How can a small protein grip a surface where prolines and tyrosines lie among positively charged side chains? This site on small ribosomal subunit protein uS10, from Verrucomicrobiota incertae sedis, presents a proline-rich loop flanked by aromatic rings, lysines and arginines. A partner has to cover nonpolar surface without leaving buried charges unpaired.

The target sequence is: MENSNLSKLKNKIRIILRSYHYKNIIEAVNNIMSIAFKTGSVFKGPVPLPVIKKKFAVNRSPHSDKESMDIFEIRIYKRLLDIIQPSPSTVDELKKLNLSSGVDINIII

The starting minibinder, 70 residues long, is: GNEVEYPFYVKAKSEEDAKRKLRRVIRKHGFTRFRVEFVDRDEDGYYLDAILPVELTEDQAEAIAEELEQ

This is the structural model for those sequences.
């Protein structure tokens, strides 16, 4: 029951998931699918996005040789989802999920 | 050096089977120059990276992922 006066794209929201843990992304996708199903919204995706890698070099010991450095890498996994014709309850449930998960859920309307 | 890495999870009995499935799907969608690397596994499958020379479009990435799940 919104009284918007302008043409707007209220037919779709876009969700970007980010996490250091692939398994958390997979569980988040499943939870979002469940929310969409419960609230009567149509789910599109998931679309895998490129991994973000961040590399750090750390000296392993007092060795001065650069060949003795350790390279540590962290990976940030990303997924893209669209929910078609979301209801207000869909958005409310997604916000609750974001607060309780180990996943950064970015909702773009 | 502008390689782009995409993560996939593939249910399979072995690493070789998982890689074979992923390569087959990627090739079916028109990509022939790429690598697949093992990342991790769990009890049901394998976490793999597909390393491609170009970034996939959203439609291409979705299509590959959707077919892989079938």
């Amino acid at each position: 029951m919104e009284n918007s006066n302008l043409s707007k794209l209220k037919n779709k929201i876009r969700i970007i998931l980010r996490s250091y843990h692939y398994k958390n992304i997979i569980e988040a996708v499943n939870n979002i699918m469940s929310i969409a199903f419960k609230t009567g919204s149509v789910f599109k995706g998931p679309v895998p996005l490129p991994v973000i890698k961040k590399k750090f070099a750390v000296n392993r010991s007092p060795h001065s040789d650069k060949e003795s450095m350790d390279i540590f890498e962290i990976r940030i996994y990303k997924r893209l989802l669209d929910i078609i014709q979301p209801s207000p309850s869909t958005v409310d449930e997604l916000k609750k999920l974001n607060l309780s998960s180990g996943v950064d859920i970015n909702i773009i309307i | 050096g502008n390689e782009v890495e995409y993560p996939f999870y593939v249910k399979a009995k072995s690493e070789e089977d998982a890689k074979r499935k992923l390569r087959r799907v990627i090739r079916k969608h028109g990509f022939t120059r790429f690598r697949v690397e093992f990342v991790d596994r769990d009890e049901d499958g394998y976490y793999l990276d597909a390393i491609l020379p170009v970034e996939l479009t959203e439609d291409q990435a979705e299509a590959i992922a959707e077919e892989l799940e079938q």

All structures and binding effects described here are computed, and none is measured. Initially, the binder's first strand runs along target residues P48 to V51, its third strand reaches the target's Y22, K23 and R75, and its second helix lies near the target's K44 to P48.

What does G1→E/P7→Q/E69→Q do to the starting binder? P7, in the first strand, rests against target Y22, V51 and Y77, while the other two make no lasting contact. The predicted effect is positive, and this mutant becomes the current lead. Q7 gives up target V51 but hydrogen-bonds to R79, and binder V39 and D40 now reach target Y22. These additions may explain the gain, though no replacement is tested alone.

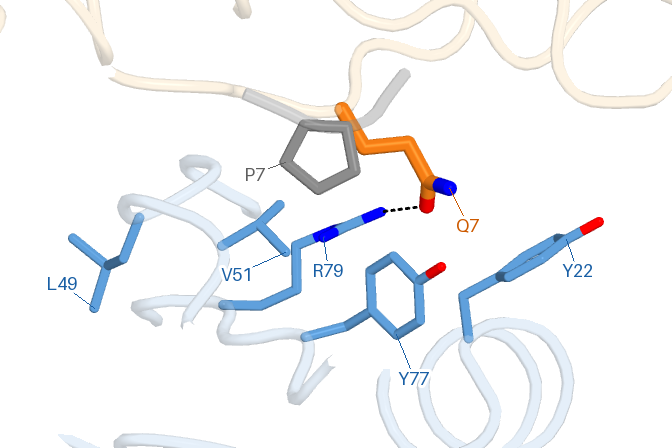
P7→Q beside target Y22, V51, Y77 and R79, with the old side chain gray, the new one orange and target residues blue. These views use one predicted model apiece and draw its polar contacts as dashes; the text goes by what most predictions agree on, which may be fewer bonds.

How does E5→H/Y6→F/A61→V/E62→Y fare? Binder E5 pairs with the backbone of target V51 and forms salt bridges with K53 and R75, while Y6 covers target P48 to P50. In the helix, A61 grazes the target loop and E62 pairs with target K44. The mutant is strongly disfavored by the calculation. No reliable pose emerges, perhaps because two acidic partners of basic residues disappear.

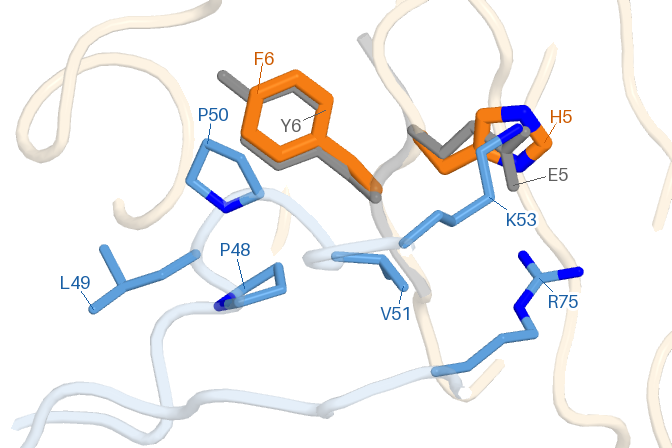
E5→H/Y6→F overlaid on the earlier pose, near target P48 to V51, K53 and R75.

What about Y6→V/Q7→W/E58→V? Y6 lies along the target's prolines, Q7 meets target Y22, Y77 and R79, and helical E58 forms a salt bridge with target R14. A much weaker binder is expected. Its placement is uncertain; valine may cover too little of the loop, or tryptophan may crowd the tyrosines.

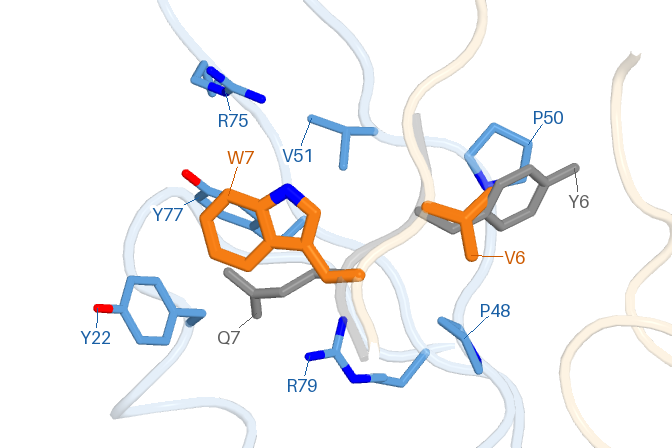
Q7→W/Y6→V overlaid on the earlier pose, near target Y22, P48, P50, Y77 and R79.

What follows from E1→G/Q7→L/F8→L/E37→K? Q7 sits against the target's two tyrosines and R79, F8 touches target P48, and the others have no steady partner. The calculation favors this mutant, which becomes the current lead. L7 keeps both tyrosine contacts and bonds to R79 through its backbone, while L8 still meets P48. Binder Y9 gains target I26, and binder D40 and Y47 gain target K23. Leucine plausibly suits the aromatic patch, but the credit belongs to the set.

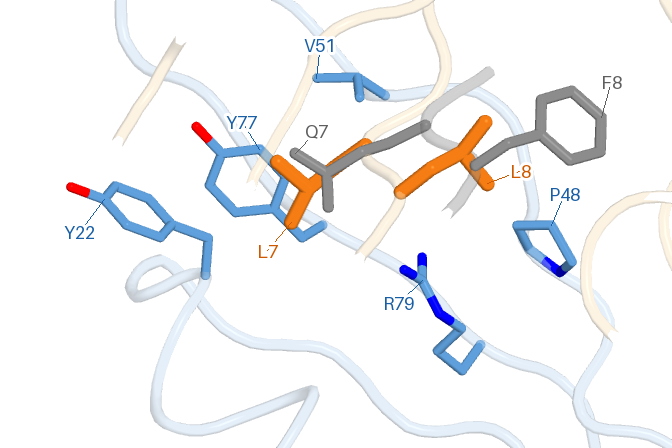
Q7→L/F8→L beside target Y22, P48, Y77 and R79.

What if small hydroxyl side chains come in, with E5→S/Y6→T/D40→S? E5 pairs with target K53 and R75, Y6 covers the proline loop, and D40, in the second strand, bonds to target Y22 and K23. The predicted effect is strongly negative. No dependable pose is found, possibly because these short, neutral groups replace neither the charges nor the ring.

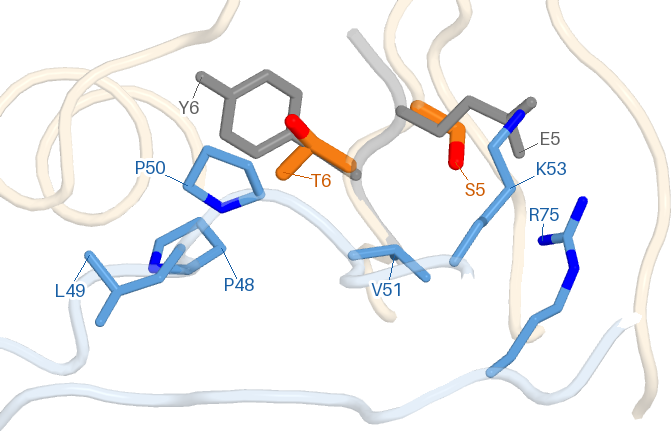
E5→S/Y6→T overlaid on the earlier pose, near target P48 to V51, K53 and R75.

How does Y47→I/E55→P/A61→G/A65→S compare? Y47, in the third strand, touches target Y22, K23 and I26; loop residue E55 meets target P50, and both alanines meet P48. The set is predicted to be very harmful. I47 loses K23 and P55 loses P50, although S65 bonds to the backbone of target P46. Reduced packing and a helix loosened by glycine could both contribute.

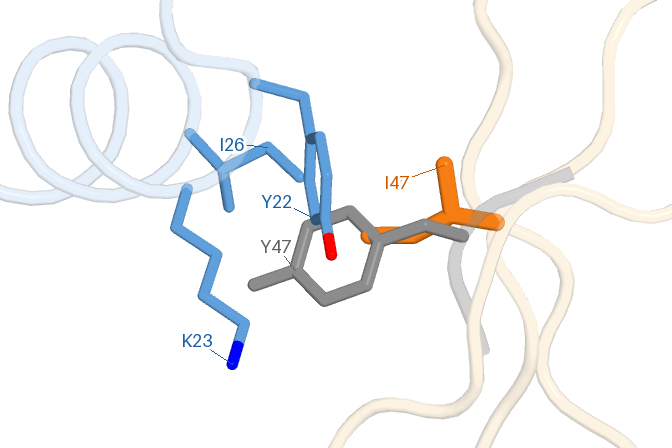
Y47→I beside target Y22, K23 and I26.

And E5→I/L8→Y/D40→I? The two acids form salt bridges with target K53, R75 and K23, while L8 rests on target P48. The calculation strongly disfavors the change. I5 keeps the backbone pairing, Y8 keeps P48 and I40 touches target Y22, but those salt bridges vanish, as does the hydrogen bond to Y22. This suggests that packing alone cannot stand in for the carboxylates.

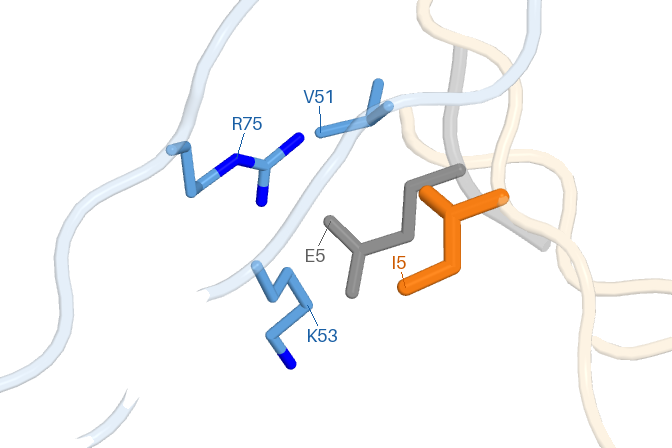
E5→I beside target V51, K53 and R75.

What happens with D40→M/R41→D/Y47→M/A61→M? D40 and Y47 hold target Y22 and K23, R41 brushes K23, and A61 sits on target P48. This mutant is expected to be a far weaker binder. The pose shifts and none of the new residues keeps a steady contact, probably reflecting a lost hold on the target helix.

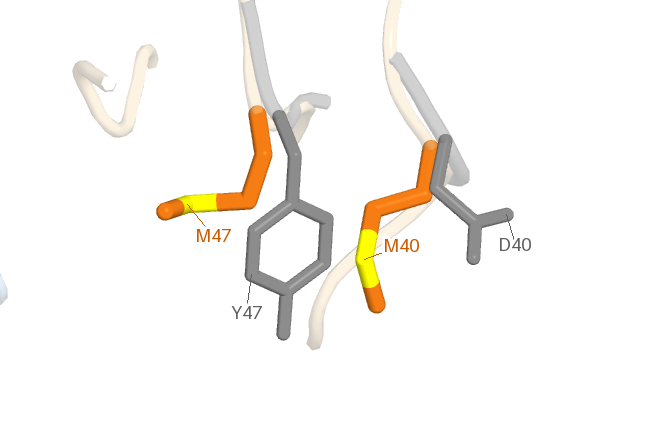
Y47→M/D40→M, with the old binder overlaid on the new pose.

Where does L8→Q/Y47→R/E58→R/E62→R lead? L8 touches target P48 and Y47 the target helix; E58 skims target R14, and E62 meets target G45 and V47. The predicted effect is sharply negative. The binder cannot be placed with confidence, and repulsion between the added arginines and this basic surface is a likely cause.

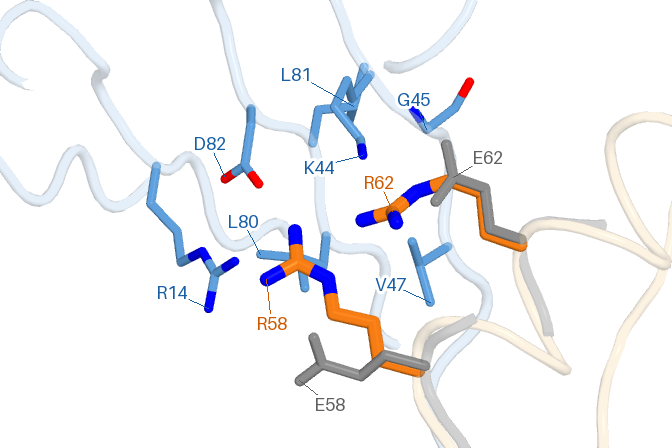
E62→R/E58→R overlaid on the earlier pose, near target R14, K44, V47 and L80.

What comes of N2→G/L7→P/K11→V/I26→V? Of these binder residues, only L7 steadily engages the target, at Y22, Y77 and R79. The combination is predicted to be very harmful, and no trustworthy pose results. The starting design accommodates proline here, so the other replacements may contribute by disturbing the binder's fold.

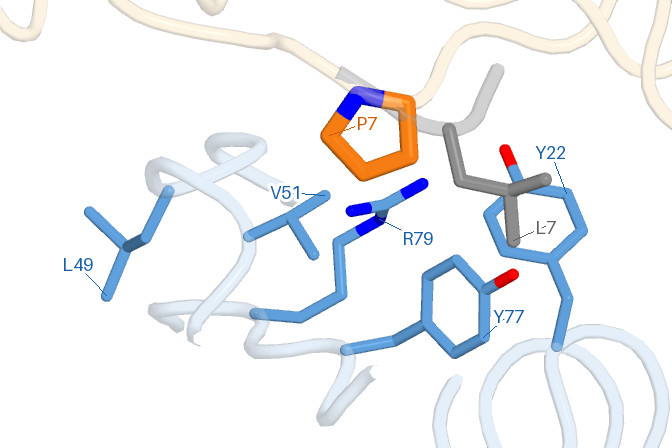
L7→P beside target Y22, V51, Y77 and R79.

How is L7→D/E58→Y/A61→Y/A65→Y received? L7 lies against the target's tyrosines, E58 is at the edge of the interface, and the alanines face target P48. It is heavily disfavored by the calculation. No clear pose emerges; aspartate may be costly to bury against aromatic rings, and tyrosines may not fit where the alanines sit.

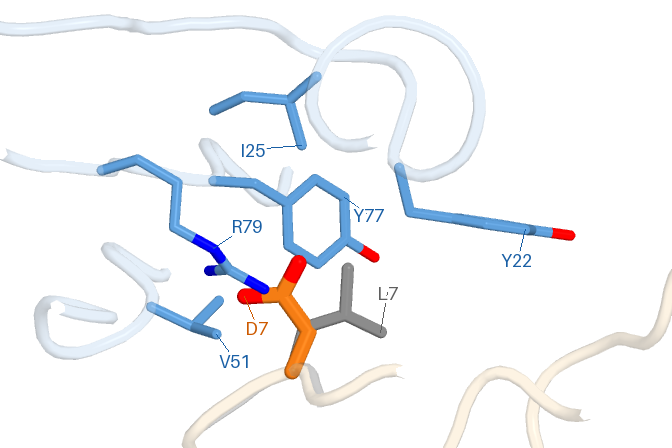
L7→D overlaid on the earlier pose, near target Y22, Y77 and R79.

What does V4→Y/L7→P/V25→I/R41→E bring? V4 touches target P50, L7 the tyrosine patch and R41 just the edge of target K23, while V25 has no steady partner. A much weaker binder is expected. Y4 and P7 preserve their predecessors' contacts, but binder Y9 and V39 lose target I26 and Y22. Proline may subtly reshape the strand, though the local contacts do not explain so large a drop.

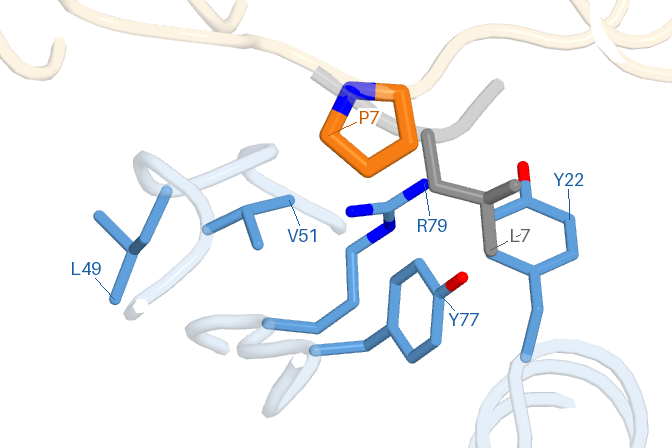
L7→P among target Y22, L49, V51, Y77 and R79.

What of V4→P/L7→H/D59→E/E62→F? V4 meets target P50, L7 the tyrosines and E62 the backbone of target G45; D59 makes no lasting contact. The predicted effect is negative. H7 keeps leucine's partners, P4 leaves P50, and F62 trades a hydrogen bond for packing against target K44 and L80. The new packing apparently falls short of offsetting the losses.

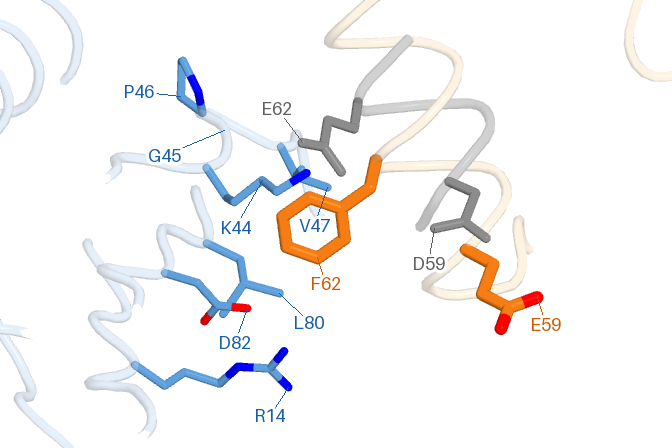
E62→F/D59→E near target K44, G45, V47 and L80.

How does V4→Y/L52→F/A61→L turn out? V4 and A61 touch target P50 and P48 respectively, and L52 has no steady target contact. The mutant is disfavored by the calculation. L61 adds target V47, but binder Y4 and E55 miss P50 and binder Y6 loses P48. The extra bulk may unseat the proline loop.

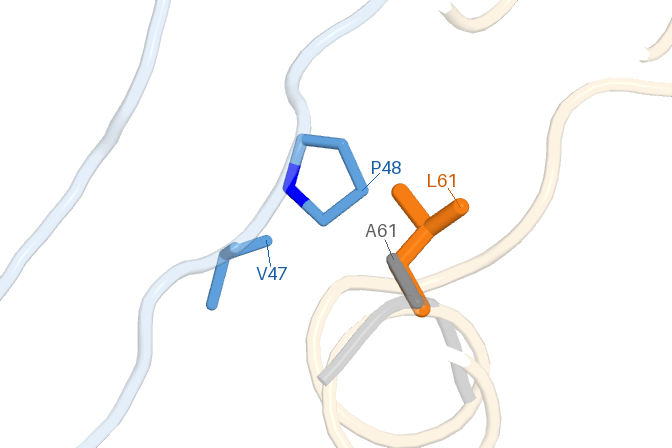
A61→L beside target V47 and P48.

What is the effect of Y6→I/L7→V/Y9→H/D40→S? In order, the old residues touch the target's proline loop, its tyrosines, its I26, and its Y22 and K23. The set is predicted to be severely harmful. There is no convincing pose, perhaps because several neighboring contacts are trimmed at once.

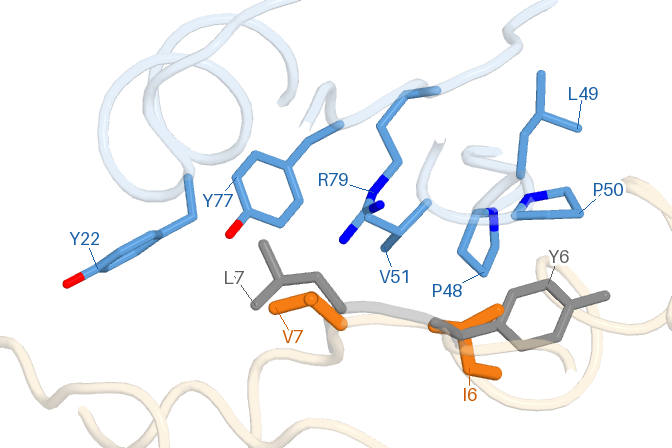
L7→V/Y6→I overlaid on the earlier pose, near target Y22, P48, P50 and Y77.

And what about R41→E/D49→N/E55→P? R41 grazes target K23, D49 in the third strand forms a salt bridge with target R75, and E55 touches target P50. The change is predicted to be harmless but brings no clear gain, so the current lead stays. N49 only brushes R75, and P55 leaves P50. Both contacts seem dispensable, possibly because binder E5 also pairs with R75 and binder V4 and Y6 cover P50.

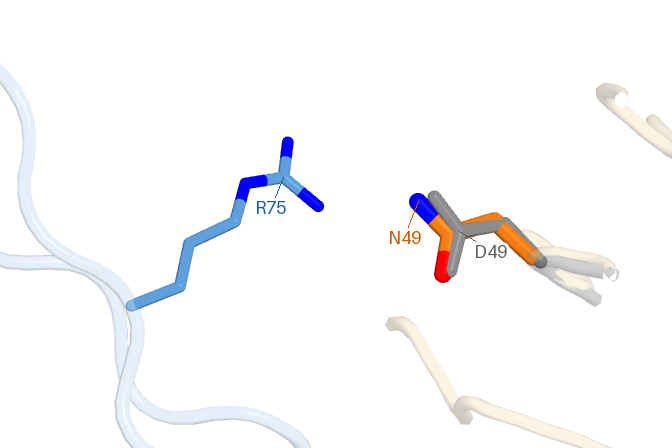
D49→N beside target R75.

Which design comes out best? It carries P7→L/F8→L/E37→K/E69→Q relative to the start and is expected to be a much stronger binder.

Its sequence is: GNEVEYLLYVKAKSEEDAKRKLRRVIRKHGFTRFRVKFVDRDEDGYYLDAILPVELTEDQAEAIAEELQQ

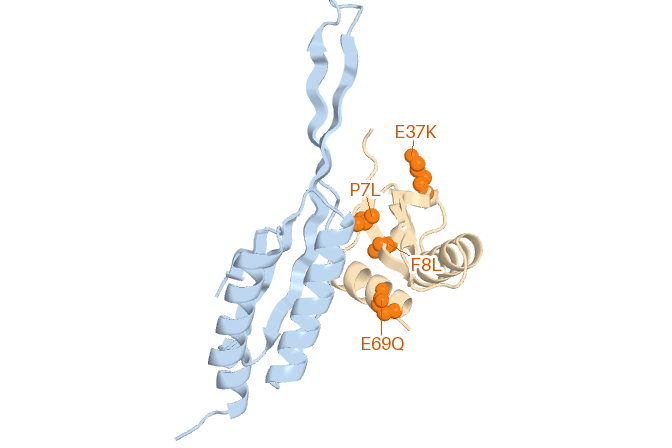
The whole final complex, with the target pale blue, the binder pale orange and side chains that differ from the start as orange spheres.

What, then, does this target want? The predictions favor a binder strand paired with target V51, carrying an acid at position 5 for target K53 and R75, tyrosine at 6 for the proline loop, leucine at 7 for target Y22 and Y77, and leucine at 8 for target P48. They also favor an acid at binder position 40 and tyrosine at 47 against target Y22 and K23, with alanines at 61 and 65 facing P48. Binder positions 41, 49 and 55 appear more tolerant. Because replacements come in groups, each preference is an inference. Taken together, the predictions argue against removing the acids at 5 and 40, shrinking Y6 or Y47, putting proline or aspartate at 7, crowding the helix face, or pointing more arginines at this basic surface.